A nanobody against bacterial acetylglutamate kinase

How does a protein hold on to a surface where acidic and basic side chains lie among hydrophobic ones? Covering a nonpolar patch releases water, but covering a charge beside it carries a cost that new interactions must repay. This site on bacterial acetylglutamate kinase posed that problem for a nanobody. Every structure here was predicted, and every verdict on binding was inferred from those models without any measurement.

The target sequence was: MTPLTVIKIGGNVIDNPAALSQFLTAFAKLPGAKILVHGGGKIATQVAEKLGVQTTMIEGRRITDQPMLDVVTMVYGGLVNKQIVAKLQTLEVNAIGLTGADAGTVLAQKRPVTAIDYGFVGDIIDVDSGRIQAMLMQGLTPVYAPLTYDQTGSLLNTNADTMASTIAVDMTQRNAVTLVYCFEKKGVLTDPDDNDSVIAELTPKLYAEYKAAGTINKGMIPKLDNAFAALQNGVAKVIICHADEVGAAVSQQGAGTVLSQ

The starting nanobody was: AVQLQASGGGFVQPGGSLRLSCAASGFTFSTYSMGWFRQAPGKEREFVSSIHALRGDTNYADSVKGRFTISRDNSKNTVYLQMNSLRAEDTATYYCAKREVRYDLPLAYYWGQGTQVTVSS

The predicted pose of the binder on its target:
């Protein structure tokens, strides 16, 4: 089984040019095959405002009608994604910028309307790991924007954490996959006011105990649930670490919180 | 309710062939990727093969490539696994699987009941 590292970065990195530049330098030094998945950050909101497109967020999720879909397509799939690709090329990483539509690699369906109509928001229904593997074998490094496509040919705004974990899970068919969530803190903290309260190793049992005790920040629960689901579905290791520590986190030195069975 | 019924397993000598079938119901078969996994006693369940819904692209584990062929018939809601040149190490319970959409979680598989394949002299 060939090693593969799948790394997700969020808006806290995307929105900070110095942090992004530092992260990409560290990412470029990671050995072996790797895939980067990025979130969207605040840039889409800023561009939408300049274009007169209203931004609405419900439960932390962007309502994505057609005008907003056009904005996030231009920002996530164009501006942010291609700037990352260009930077990585200067760091001697042969990056290829993708949405899920490119080479048909990540197919989704529009989220069914229940209580809230989120618009063009996708739930992933398939990943073609064979096509992603072919890119890796050619020496390409995929850089995924958080966009997918559906069977009607629409693009869909898609949760970047879920995109990263689903790609990671599907790539386990031929790879030993490490999944890394880059986070604004050093890892999962037992005390949000103490940056040194990092949990070094988190098992499902310990997670359940901390969750019941209220020790873990409620905002972390969706990310941890996603991460443990990835482990249950064959990902070899999941790490939550600060973006500045990605090199140490995937090495024997270690950093952040390692999730294990 | 989703139902996946695998059949066609049995006892076969090394070098022999078997064809597994999986009848599916309770969902729109043509829109979902399907797969086969297997589990030998005392081992973890492992990927064998998959067939994608949209284009019909196929993937195989290295251990079965060139010997096994996955196919599907959307008019019959059935996925097949043709197994040729069987070896003792192919002995396992074989499971038909369907991709299962989960909101804000990675894709999972829904597992059908397995069918036993035994390759022995």
């Amino acid at each position: 089984m060939t090693p593969l590292t799948v790394i997700k970065i969020g808006g806290n990195v995307i929105d900070n040019p110095a942090a992004l530049s530092q992260f990409l330098t560290a990412f470029a030094k990671l050995p072996g095959a790797k895939i980067l998945v990025h979130g969207g950050g605040k840039i889409a909101t800023q561009v939408a405002e300049k274009l007169g497109v209203q931004t609405t967020m419900i439960e932390g999720r962007r309502i994505t009608d057609q005008p907003m879909l056009d904005v996030v397509t231009m920002v996530y799939g164009g501006l942010v994604n291609k700037q990352i690709v260009a930077k990585l090329q200067t760091l001697e990483v042969n990056a290829i910028g993708l949405t899920g539509a490119d080479a048909g690699t990540v197919l989704a369906q529009k989220r069914p309307v229940t209580a809230i109509d989120y618009g063009f928001v996708g739930d992933i229904i398939d990943v073609d790991s064979g096509r992603i593997q072919a890119m890796l074998m050619q020496g390409l490094t995929p850089v995924y924007a958080p966009l997918t496509y559906d069977q009607t040919g629409s693009l869909l705004n898609t949760n970047a954490d879920t995109m990263a974990s689903t790609i990671a899970v599907d790539m386990t068919q031929r790879n030993a996959v490490t999944l890394v969530y880059c986070f604004e803190k050093k890892g999962v903290l037992t005390d949000p006011d103490d940056n040194d309260s990092v949990i070094a190793e988190l098992t499902p049992k310990l997670y359940a105990e901390y969750k019941a005790a209220g020790t873990i920040n409620k905002g972390m629960i969706p990310k941890l649930d996603n991460a443990f689901a990835a482990l249950q579905n064959g990902v070899a290791k999941v790490i939550i670490c600060h973006a500045d520590e990605v090199g140490a986190a995937v090495s024997q030195q270690g950093a952040g919180t390692v999730l294990s069975q | 309710a989703v139902q996946l019924q695998a059949s066609g397993g049995g006892f076969v000598q090394p070098g022999g062939s078997l064809r597994l079938s999986c009848a599916a119901s309770g969902f729109t078969f043509s829109t979902y990727s399907m797969g086969w996994f297997r589990q030998a006693p005392g081992k973890e369940r492992e990927f064998v093969s998959s067939i994608h819904a949209l284009r019909g692209d196929t993937n195989y584990a290295d251990s079965v490539k060139g010997r096994f062929t996955i196919s599907r018939d959307n008019s019959k809601n059935t996925v097949y696994l043709q197994m040729n040149s069987l070896r003792a190490e192919d002995t396992a319970t074989y499971y038909c699987a369907k991709r299962e959409v989960r909101y804000d979680l990675p894709l999972a598989y829904y597992w059908g009941q397995g069918t036993q394949v035994t390759v022995s002299s």

Residues are numbered sequentially along each chain, with no antibody numbering scheme. Each step made a change to the reference, meaning the best design up to that point.

The first step was D104H, in the binder's CDR3. The aspartate formed salt bridges with target R61 and R111, and backbone hydrogen bonds with T162 and N226. Predicted affinity fell. Histidine kept only the bond to N226, and the likely reason for the decline was that a mostly neutral ring could not replace a negative charge beside those arginines.

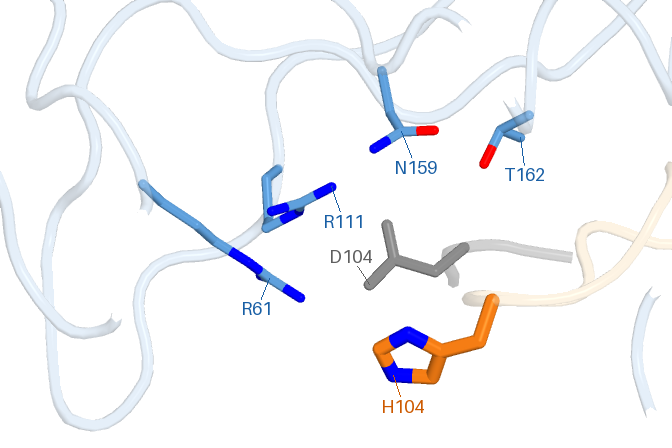
D104H is shown near target R61, R111 and T162, with the old side chain gray, the new one orange and target residues blue. These views use one predicted model apiece and draw its polar contacts as dashes; the text counts only contacts that most of the models share.

Next came R99Y, also in CDR3, where the arginine paired with target D126 and D170. Predicted affinity stayed about level, and the reference kept its arginine. Tyrosine hydrogen-bonded to target D170 and Q173, while binder L105 and P106 lost their respective contacts with target D225 and V169. The new bonds may have roughly made up for the losses.

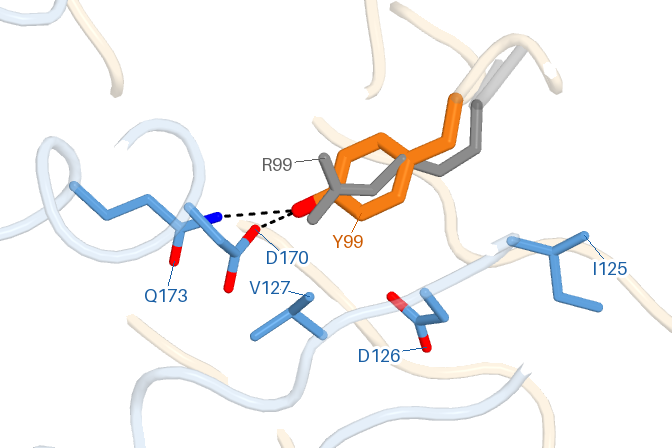
R99Y is shown with target D126, D170 and Q173.

P106Y replaced a CDR3 proline nestled against the target's helical residues S165, T166, V169, N226 and A229. The calculation strongly disfavored it. The binder could no longer be placed reliably, so there were no new contacts to inspect. Tyrosine was plausibly too large for the space, and the loop may also have needed proline's rigidity.

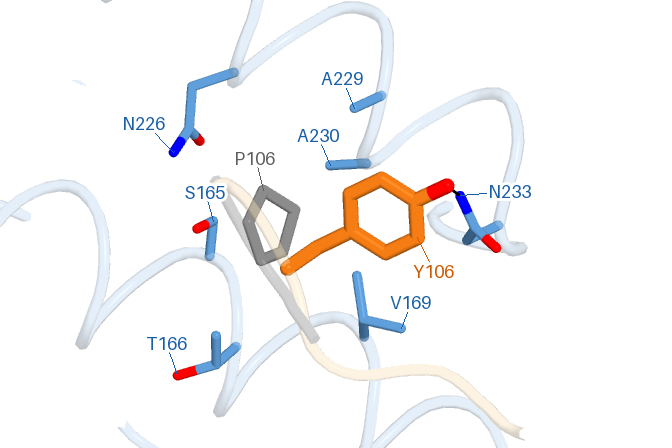
P106Y is shown among target S165, T166, V169, N226 and A229.

In CDR2, H52F changed a histidine that lay against target D126 and D128 and hydrogen-bonded to D126. The modelled interface improved, and this design became the reference. Phenylalanine rested on the same aspartates without the hydrogen bond. Perhaps the position mainly rewarded packing, which phenylalanine could supply while shedding water more easily than histidine.

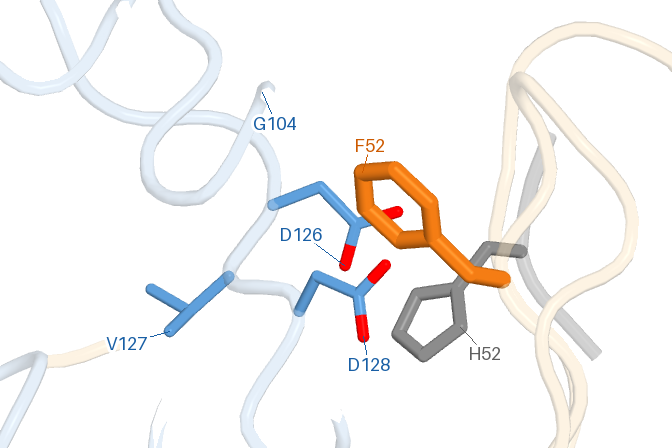
H52F is shown beside target D126, V127 and D128.

V101I enlarged a CDR3 valine that leaned on target I125. The calculation showed no real preference, and valine stayed. Isoleucine touched the same residue, so its extra carbon apparently found little to do.

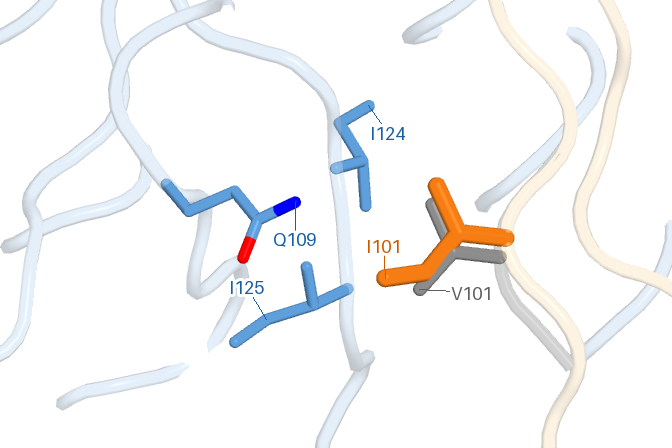
V101I is shown with target Q109, I124 and I125.

In CDR1, S33Y replaced a serine that hydrogen-bonded to target D126. This was predicted to impair binding and was set aside. Tyrosine bonded to target Q173 instead. Binder L54 and Y103 gained packing, but binder N59 lost its bond to target S129, and binder L107 lost contact with target D126. The bulky ring probably disturbed its neighbors.

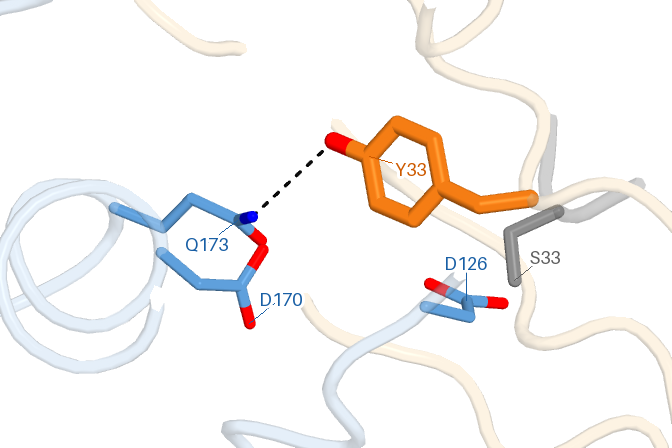
S33Y is shown with target D126, D170 and Q173.

A53L lengthened a CDR2 alanine that only grazed target D126. Predicted affinity rose, and the change joined H52F in the reference. Leucine packed against target L107 and D126 and made a backbone hydrogen bond with D126, while neighboring binder L54 gained contact with target L107. The larger side chain seemed to complete a small hydrophobic cluster and settle the loop against the target's strands.

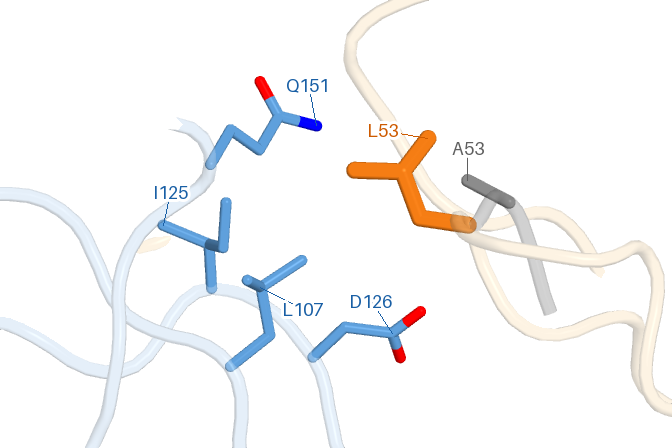
A53L is shown near target L107, I125, D126 and Q151.

V101I was then tried on this new reference, where the valine still rested on target I125. Again, predicted binding was essentially unchanged, and the change was not kept. Isoleucine preserved that contact, while binder D57 lost its packing against target D128. Either branched side chain appeared adequate here.

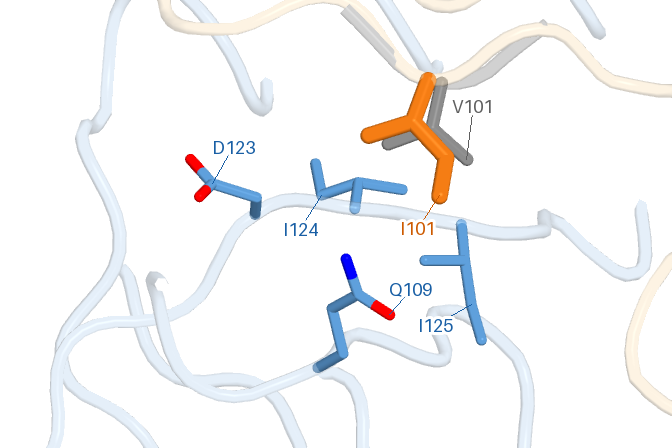
V101I is shown with target Q109, D123, I124 and I125.

S50L exchanged a CDR2 serine that hydrogen-bonded to target Q173. The modelled interface deteriorated, so serine remained. Leucine scarcely reached Q173, and binder R55 and D57 lost contacts with target D128. New hydrogen bonds, from binder N59 to target R174 and from binder R99 to the backbone of target V127, apparently did not compensate. A small hydroxyl group likely suited the glutamine's amide better than a hydrocarbon did.

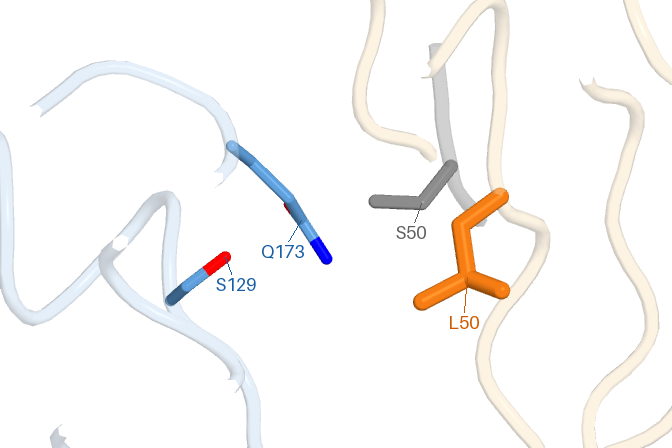
S50L is shown beside target S129 and Q173.

Y109W changed a CDR3 tyrosine that also hydrogen-bonded to target Q173. It was expected to leave affinity much as it was, and the reference stood. Tryptophan made only glancing contact with Q173, which suggested that this particular hydrogen bond contributed little.

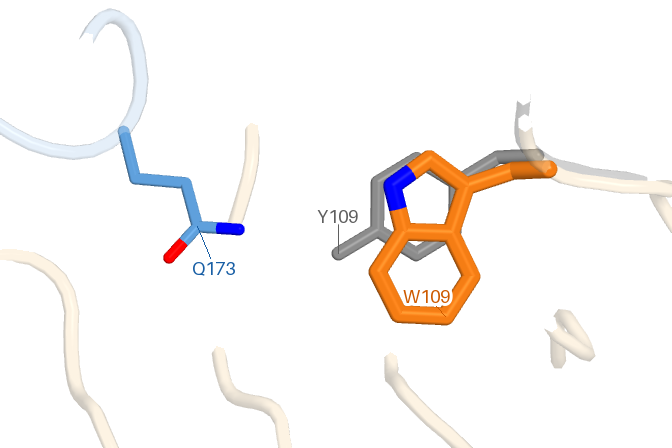
Y109W is shown with target Q173.

F52N revisited the CDR2 phenylalanine, which by then covered target D126, V127 and D128. Predicted affinity fell sharply, and phenylalanine was retained. Asparagine hydrogen-bonded to D128 but gave up the ring's packing. Binder L54, R55 and D57 lost contacts too, although CDR3 gained backbone hydrogen bonds. Taken with the histidine comparison, this suggested that a broad nonpolar face mattered more here than a polar bond.

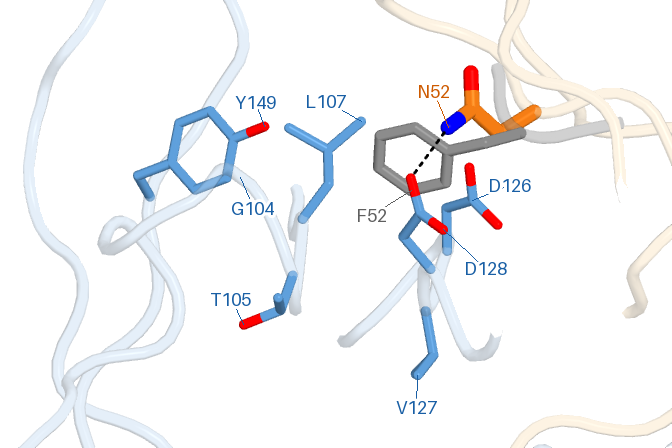
F52N is shown among target L107, D126, V127 and D128.

N59P replaced a CDR2 asparagine that hydrogen-bonded to target S129 and Q173 and lay against G130. The change was predicted to impair binding severely and was dropped. Proline lost those contacts and merely brushed target R174, with mixed gains and losses elsewhere. Its inability to donate hydrogen bonds was a likely cause, and its ring may also have strained the backbone.

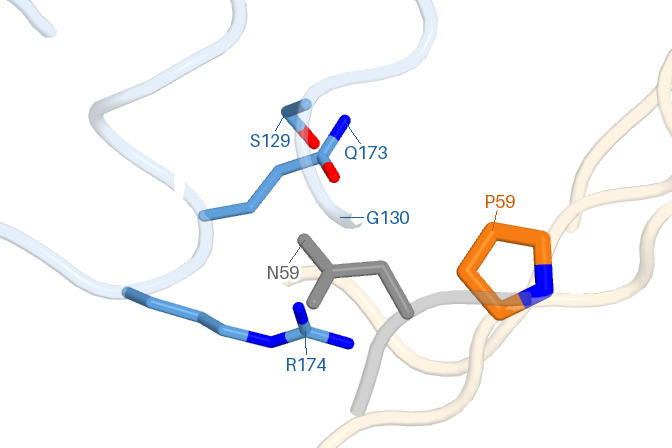
N59P is shown with target S129, G130, Q173 and R174.

S33G removed the CDR1 serine side chain that hydrogen-bonded to target D126. The calculation favored it, and it entered the reference. Glycine hardly touched D126, but binder R99 gained a hydrogen bond to the backbone of target V127, and binder L107 gained a backbone bond with target T166. Binder D104 lost its bond to target T162. Since tyrosine had been disfavored here, extra room may have helped CDR3 settle. However, the same new bonds had appeared in disfavored designs, so the contacts alone did not explain the gain.

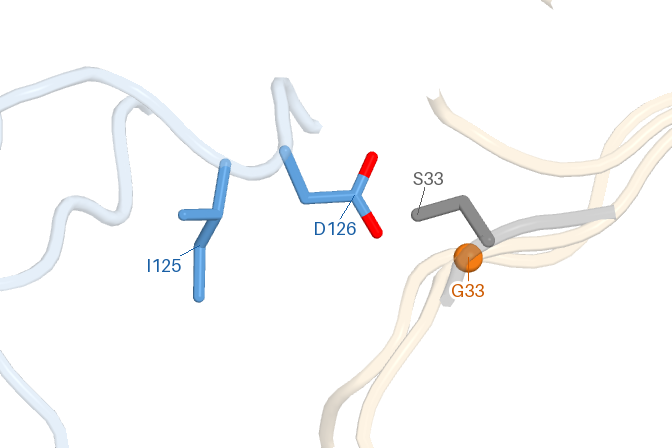
S33G is shown beside target I125 and D126.

R99V shortened the CDR3 arginine that now linked target D126, D170 and the backbone of V127. This was expected to reduce affinity greatly, and arginine stayed. No dependable binding arrangement emerged. Because tyrosine had been tolerated in an earlier reference, the position probably needed reach and polar bonding more than charge itself, and valine offered neither.

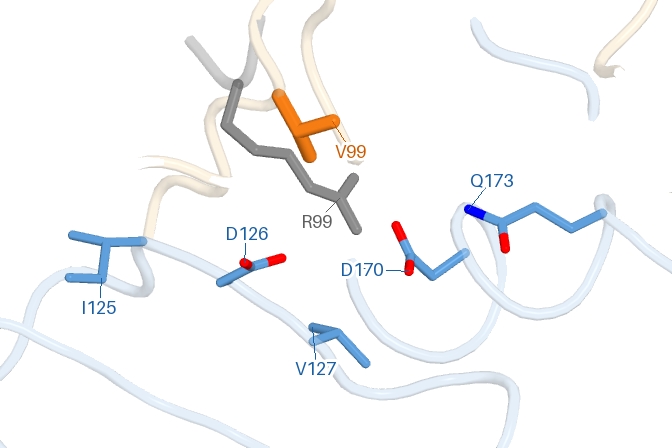
R99V is laid onto the earlier design's pose, with target D126, V127, D170 and Q173.

The best design overall therefore carried S33G+H52F+A53L, and its predicted binding was far better than that of the starting nanobody.

Its sequence was: AVQLQASGGGFVQPGGSLRLSCAASGFTFSTYGMGWFRQAPGKEREFVSSIFLLRGDTNYADSVKGRFTISRDNSKNTVYLQMNSLRAEDTATYYCAKREVRYDLPLAYYWGQGTQVTVSS

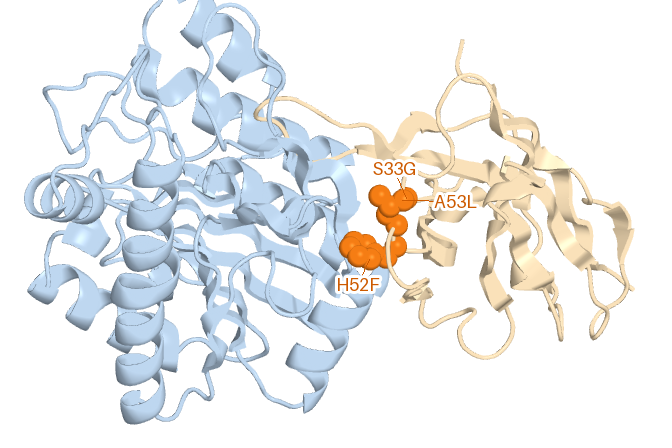
The whole final complex is shown with the target pale blue, the binder pale orange and the side chains that differ from the start as orange spheres.

What, then, did this target want from a binder? In CDR2, the predictions favored nonpolar packing: an aromatic ring at 52 over target D126 to D128, and leucine at 53 joining binder L54 against target L107. Nearby, they favored small polar side chains, serine at 50 and asparagine at 59, facing target Q173 and its surroundings. At binder position 33, glycine did best of the residues tried.

In CDR3, the predictions favored an acid at 104 for target R61 and R111, a compact proline at 106 against the helices, and a long, hydrogen-bonding side chain at 99 reaching target D170. Extra bulk at binder positions 101 and 109 brought no predicted benefit. The changes to avoid, by these calculations, were large rings at 33 or 106, leucine at 50, a small polar residue at 52, proline at 59, a short hydrophobic residue at 99, and loss of the negative charge at 104.